The target was the negative transcriptional regulator PadR from Bacillota.

Target sequence: MRVLKYAILGLLRKGELSGYDITSYFKEELGQFWSAKHSQIYPELKKLTDEGFITFRTTIQGTKLEKKMYTLTDSGKQELHDWLIRHQPIPETVKDEFMLKAYFISCLSRQEASDLFKDQLQKRQAKLSDLQGSYEKLMASAEPMSFSSPDFGHYLVLTKALEREKNYVSWLESILAMIDKD

Starting binder sequence: NISREELDDEIDELFDRAMELLEGGGNGAAAAAARASLDQRMEKAADMLEEMDDEEDQEEYEMVEEIRRRLRQ

This is the structural model for those sequences.
């Protein structure tokens, strides 16, 4: 199943976007939980156009550059909706290479284990700080967050990411206390 | 002599760095220098795309030039 397809259809739900706009969403808002490179996005845009789920108009930007502005077709809207209402099973285990290393910790000295976990803690603390900044930007509006809010979907994914990183940091701190204990 | 896959990866990395600099919003000399340095790297990438002259490259080239316009503001 091409999940990138539905991410693109979802981004187009409220109006037209260029390939730059779509890629920017994957670099900012969506990048918190779904990654895609421009080299994956542009072929998918072509495929979705060929399948009749999106269409485009061409505009001239500056002197010579053609810029495609994509929109959903009625078929694309229906396809997005059918996907959204489909219930999902719990996914298989998400792979985390750090956790695989942690499973084999007995192969490390105490100092090596401490260094490994300290490095991960620093990275997770930096990620948590970035997510907290994003959360503060999202919540800067005077409007209370509710189901009706245009940003409610963003709120859902951002608060879950915050919860995950906070728990990861807390867990790493607790393990470091165990590793460093006399 | 760079492969298309290598160029795509470089452009993706440059895009990430550009988004970070633009989100940061700094107006100091250090921020301006970082934007100018990144713009120069984006220019080289745009030149490589033109040399490859691929149909997909025209839309990708426009994307690279849009990033460059934003960096130069």
């Amino acid at each position: 199943m091409r999940v990138l397809k539905y991410a693109i259809l979802g981004l187009l739900r409220k109006g037209e976007l260029s390939g730059y706009d779509i890629t920017s969403y994957f670099k900012e808002e969506l990048g918190q939980f779904w990654s895609a490179k421009h080299s994956q996005i542009y072929p998918e845009l072509k495929k979705l156009t060929d399948e009749g789920f999106i269409t485009f108009r061409t505009t001239i930007q500056g002197t010579k550059l053609e810029k495609k502005m994509y929109t959903l077709t009625d078929s694309g809207k229906q396809e997005l909706h059918d996907w959204l209402i489909r219930h999902q099973p719990i996914p298989e285990t998400v792979k985390d290479e750090f956790m695989l290393k942690a499973y084999f910790i007995s192969c490390l000295s105490r100092q090596e284990a401490s260094d490994l976990f300290k490095d991960q803690l620093q990275k997770r603390q930096a990620k948590l700080s970035d997510l907290q900044g994003s959360y503060e930007k999202l919540m800067a509006s005077a409007e209370p967050m509710s189901f009706s809010s245009p940003d409610f979907g963003h709120y859902l994914v951002l608060t879950k990411a915050l919860e995950r990183e906070k728990n990861y940091v807390s867990w790493l701190e607790s393990i470091l206390a165990m590793i460093d204990k006399d | 002599n760079i492969s298309r896959e290598e160029l795509d990866d470089e452009i993706d990395e440059l895009f990430d760095r550009a988004m970070e600099l633009l989100e940061g919003g700094g107006n100091g000399a250090a921020a301006a220098a970082a934007r100018a340095s990144l713009d120069q790297r984006m220019e080289k990438a745009a030149d490589m795309l033109e040399e490859m002259d691929d149909e997909e490259d025209q839309e990708e080239y426009e994307m690279v030039e849009e990033i460059r316009r934003r960096l130069r503001q």

All structures and effects were computational predictions, and none was confirmed by experiment.

The first mutant carried E56→A in binder helix 3, where the glutamate had no consistent contact with the target. Owing to this mutation, the complex was predicted to weaken, and the starting design was kept. The mutant could not be placed reliably on the target, and the contacts did not explain the loss.

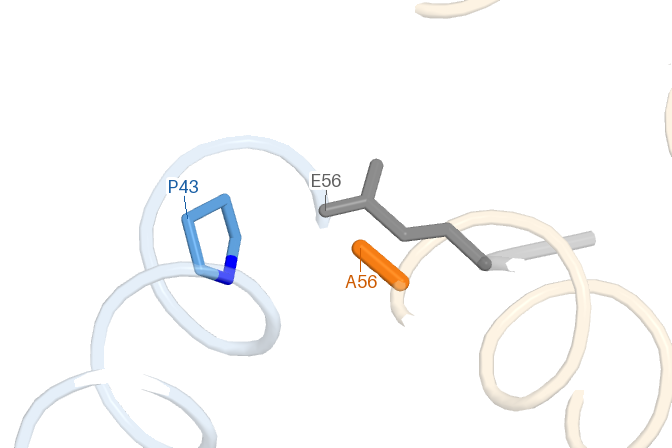
Binder mutation E56→A near target P43, with the old side chain in gray, the new one in orange and the target residue in blue. Dashes in these pictures mark polar contacts in a single prediction; the text goes by what most predictions agree on, which may be fewer bonds.

The next mutant combined F15→P in helix 1 with E62→V and M63→R in helix 3. F15 had rested against target Y20, T23 and K27, E62 against target L65 and K67, and M63 against target Y20, H38 and Y42. This variant was predicted to be affinity-lowering and was dropped. No dependable binding geometry emerged. Proline may have distorted the helix, or arginine may have suited the aromatic surroundings poorly, but the effects were not separated.

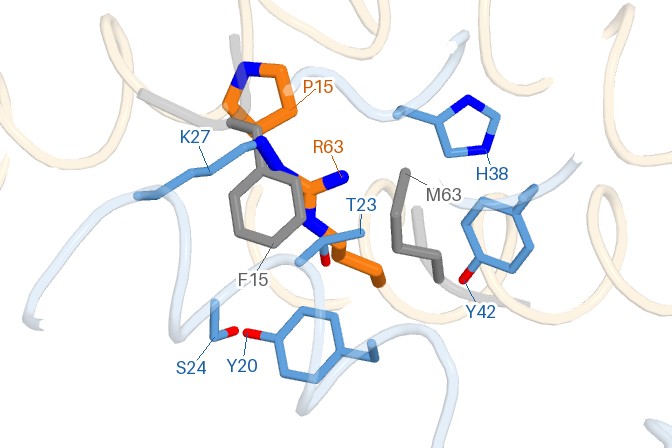
Binder mutations M63→R and F15→P with target Y20, T23, S24, K27, H38 and Y42.

E60→S replaced a helix 3 glutamate that lay against target H38 and hydrogen-bonded to it. When it was applied, contact with the target was expected to weaken, so E60 stayed. The mutant's placement was uncertain. Serine can form hydrogen bonds but was probably too short to cover the histidine ring.

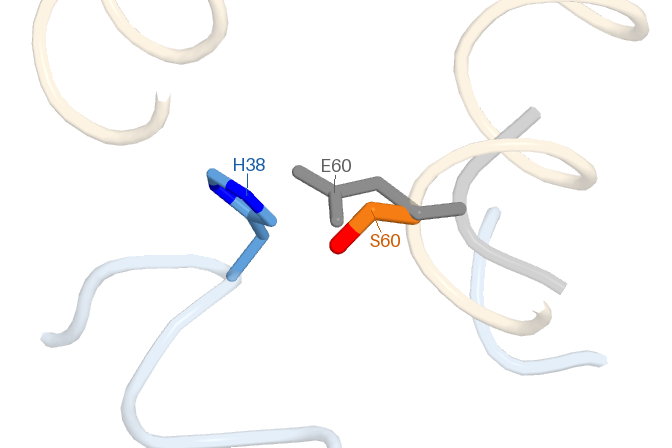
Binder mutation E60→S with target H38.

I67→L altered a helix 3 residue that touched target Y20. Owing to this mutation, the modelled complex strengthened, and the mutant became the best design so far. L67 still met Y20, and new contacts appeared elsewhere: binder F15 reached target S24, binder E60 reached target Y42, and binder E55 formed a salt bridge with target K68. Leucine branches farther from the backbone and favors helices more than isoleucine does, which may have helped both helices settle against the target.

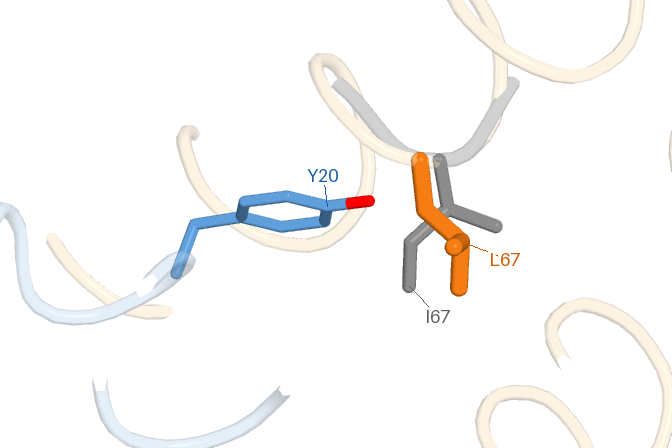
Binder mutation I67→L with target Y20.

D12→Q and F15→E in helix 1 were then combined with E62→W. D12 had formed a salt bridge with target K27 and touched K37, F15 had covered target Y20, T23, S24 and K27, and E62 had met target L65 and K67. The variant was predicted to be strongly affinity-lowering and was set aside. It had no reliable bound arrangement. Exchanging an interfacial ring for a charge was a plausible cost, although the other mutations could have contributed.

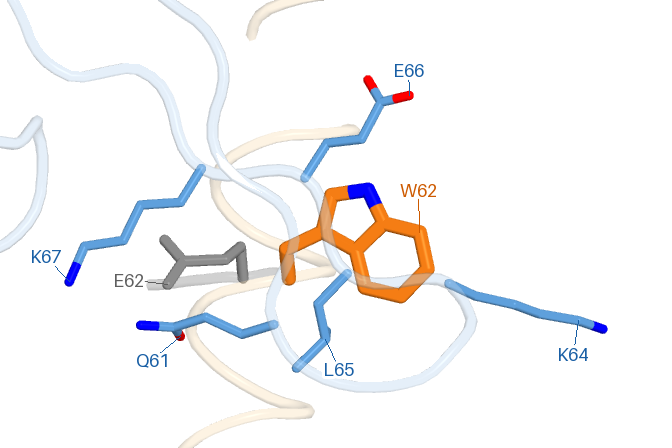
Binder mutation E62→W with target Q61, K64, L65, E66 and K67.

F15→L changed only the helix 1 ring that lay across target Y20, T23, S24 and K27. When it was applied, predicted binding weakened greatly, and F15 was retained. The binder could no longer be positioned with confidence. Because leucine is also hydrophobic, the site appeared to need the size or flat shape of phenylalanine as well.

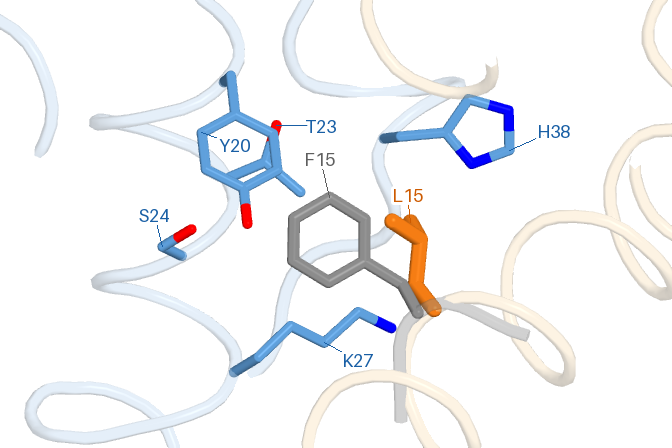
Binder mutation F15→L with target Y20, T23, S24, K27 and H38.

Another mutant joined D9→S and L22→F in helix 1 to R69→H in helix 3. D9 had formed a salt bridge with target K37, L22 had lacked a steady partner, and R69 had only grazed target Q61 and L65. Owing to these mutations, the computed complex weakened sharply, and none was kept. Its geometry was uncertain. Removing the charge opposite K37 offered one explanation, but that change was not tested alone.

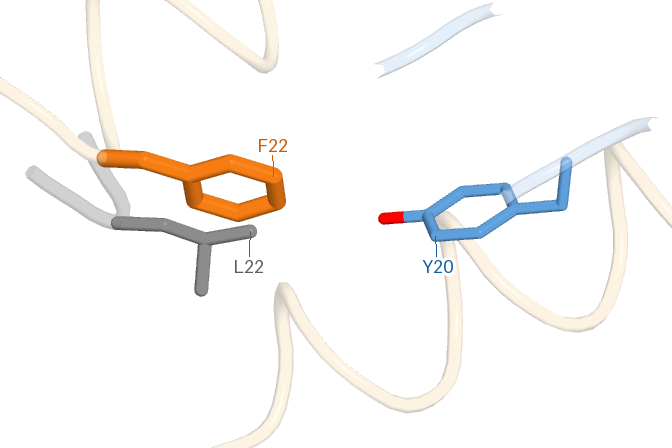
Binder mutation L22→F with target Y20.

F15→Y was tried with R69→N and R70→I. F15 had occupied the target patch of Y20, T23, S24 and K27, while in helix 3 R69 had brushed target Q61 and L65 and R70 had leaned on target Y20. This variant was predicted to lower affinity greatly and was discarded. No trustworthy placement was found. The added hydroxyl may have been hard to accommodate, or the loss of either arginine may have mattered.

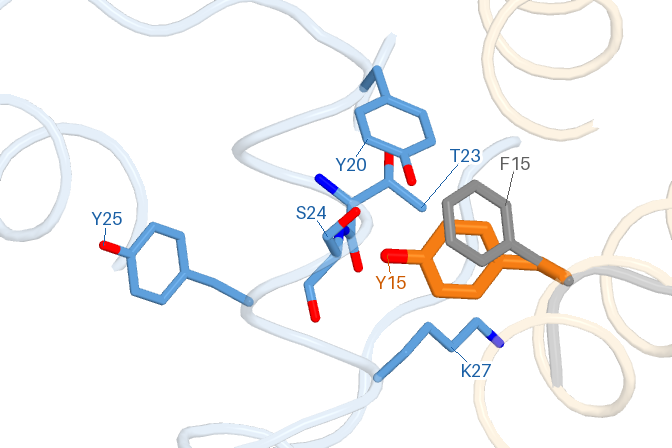
Binder mutation F15→Y, laid onto the earlier design's pose, with target Y20, T23, S24, Y25 and K27.

M63→D replaced the helix 3 methionine lying among target Y20, T23, H38 and Y42. When it was applied, contact with the target was expected to weaken greatly, so M63 stayed. The new contacts could not be assigned reliably. A short, charged aspartate probably failed to fill this largely aromatic site and would have been costly to remove from water.

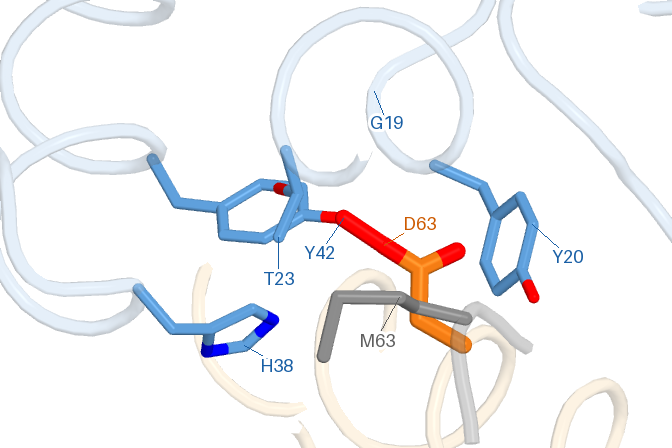
Binder mutation M63→D with target G19, Y20, T23, H38 and Y42.

E62→V was next made alone, at the helix 3 position adjoining target L65 and K67. Owing to this mutation, the complex was predicted to strengthen, and V62 joined L67 in the best design so far. Valine kept both contacts, and a backbone hydrogen bond formed with target Q61. A compact nonpolar side chain may have suited the leucine and the hydrocarbon part of the lysine while letting the backbone approach. The earlier loss with F15→P, E62→V and M63→R therefore probably arose from one or both of the other mutations.

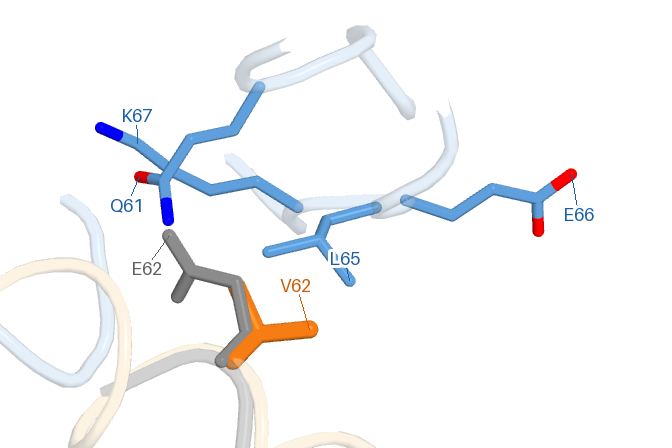
Binder mutation E62→V with target Q61, L65, E66 and K67.

E59→D shortened a helix 3 residue that touched target Y42 and Y70, hydrogen-bonded to Y70 and formed a salt bridge with target K68. The variant was predicted to be affinity-preserving, and the best design so far was unchanged. D59 lost Y70 but kept the salt bridge and lay against Y42 and K68. The bond to Y70 thus seemed dispensable while the charge pair remained.

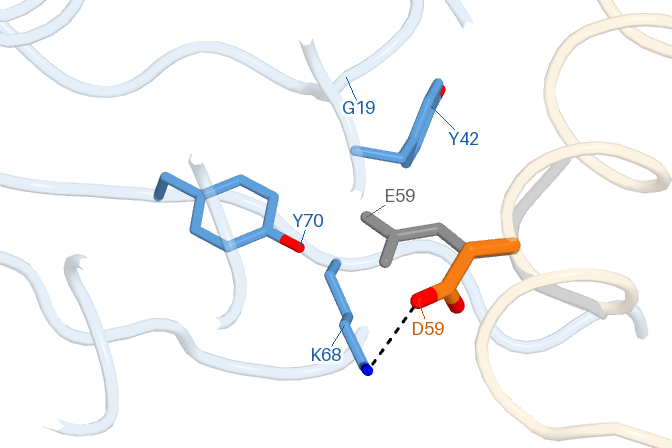
Binder mutation E59→D with target G19, Y42, K68 and Y70.

F15→L was tried again, now alongside V62, with the phenylalanine still contacting target Y20, T23, S24 and K27. When it was applied, modelled binding weakened, and F15 was again kept. L15 touched target K27 and H38 but no longer Y20, T23 or S24, while binder M19 gained target Y20 and lost target E28. This rearrangement apparently could not replace the broad coverage of the ring.

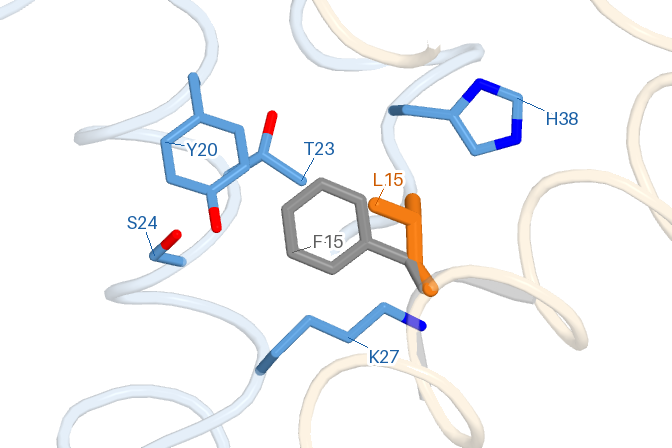
Binder mutation F15→L with target Y20, T23, S24, K27 and H38.

A32→Q altered a helix 2 position with no persistent target contact. With this mutation, the complex was predicted to stay about as stable as before, and it was not carried forward. Q32 found no steady partner either, presumably because it lay away from the interface.

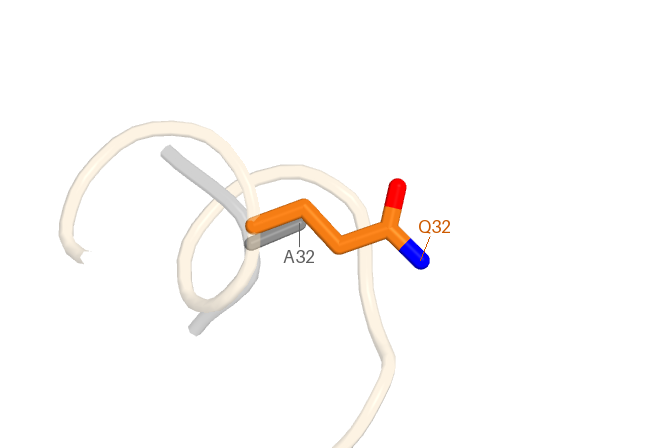
Binder mutation A32→Q, with no target residue close enough to be drawn.

R70→L replaced the helix 3 arginine resting on target Y20. The variant was computed to be strongly affinity-lowering, and R70 was retained. L70 still touched Y20, while a salt bridge between binder E23 and target K137 disappeared. Arginine's reach or its positive charge near the tyrosine ring may have mattered, but the contacts did not clearly explain so large a loss.

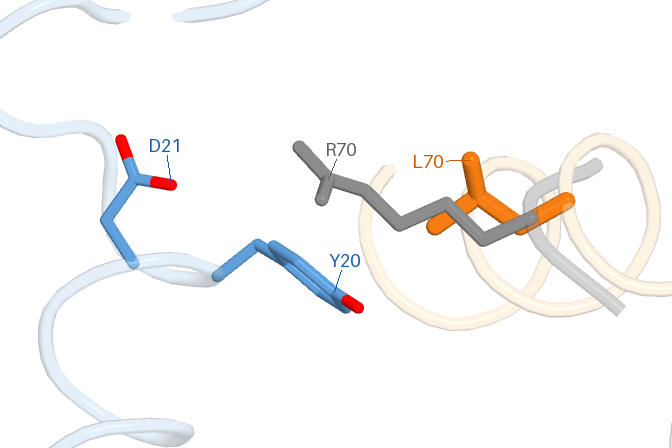
Binder mutation R70→L with target Y20 and D21.

E56→L changed a helix 3 glutamate that by now touched target P43. When it was applied, predicted binding persisted essentially unchanged, and E56 stayed. L56 met target Y42, P43 and K46, so wider contact brought no evident benefit. Set beside the alanine result, which came from an earlier design, this suggested that side-chain bulk mattered more here than charge.

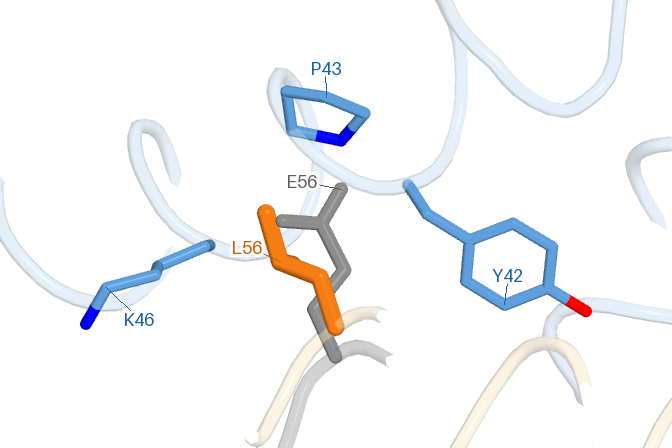
Binder mutation E56→L with target Y42, P43 and K46.

E23→K in helix 1 was combined with E59→D and E60→I in helix 3. E23 had formed a salt bridge with target K137, E59 had engaged target Y42, K68 and Y70, and E60 had lain against target H38 and Y42. Owing to these mutations, the modelled complex strengthened, and all were kept. K23 had no steady target contact, D59 retained Y42 and the K68 salt bridge, and I60 covered H38 and Y42. Isoleucine may have offered those rings a nonpolar surface that serine lacked. E59→D alone had been neutral, but neither of the other mutations was isolated. The K137 bridge appeared dispensable, making its loss an unlikely explanation for the R70→L result.

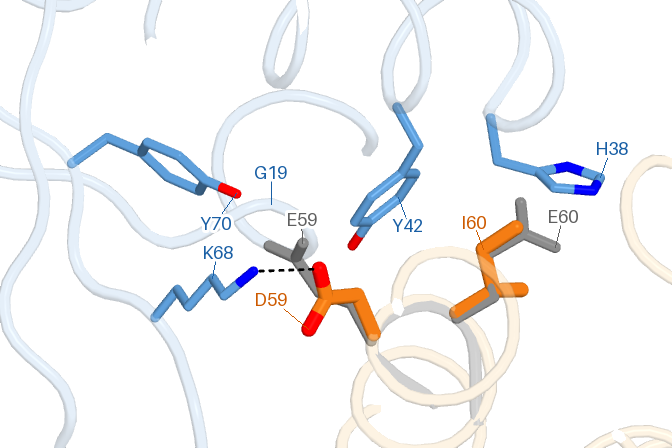
Binder mutations E59→D and E60→I with target G19, H38, Y42, K68 and Y70.

This mutant was the best design overall, differing from the start by E23→K, E59→D, E60→I, E62→V and I67→L. It was predicted to bind far better than the starting design, and its interface was modelled with confidence.

Final binder sequence: NISREELDDEIDELFDRAMELLKGGGNGAAAAAARASLDQRMEKAADMLEEMDDEEDQDIYVMVEELRRRLRQ

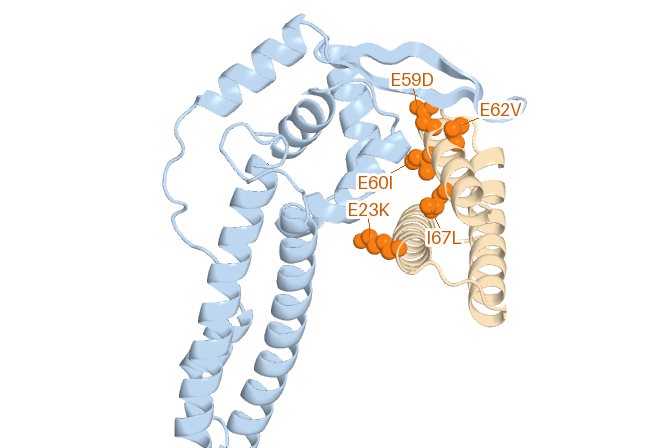
The whole final complex, with the target in pale blue, the binder in pale orange and the side chains that differ from the start as orange spheres.

Overall, the predictions favored a binder whose helices 1 and 3 presented a nonpolar center to target Y20, T23, H38 and Y42. The preferred binder residues were phenylalanine at 15, methionine at 63 and leucine at 67, with arginine at 70 beside target Y20 and a compact valine at 62 near target Q61 and K67. Isoleucine at 60 was favored as part of a combination. Around this center, acidic binder residues paired with target lysines: D9 with K37, D12 and D16 with K27, and E55 and D59 with K68, although none of these charges was removed on its own. Binder position 59 accepted either acid, and position 56 accepted glutamate or leucine. The predictions argued against leucine at 15 or 70, aspartate at 63, and trimming 56 to alanine or 60 to serine.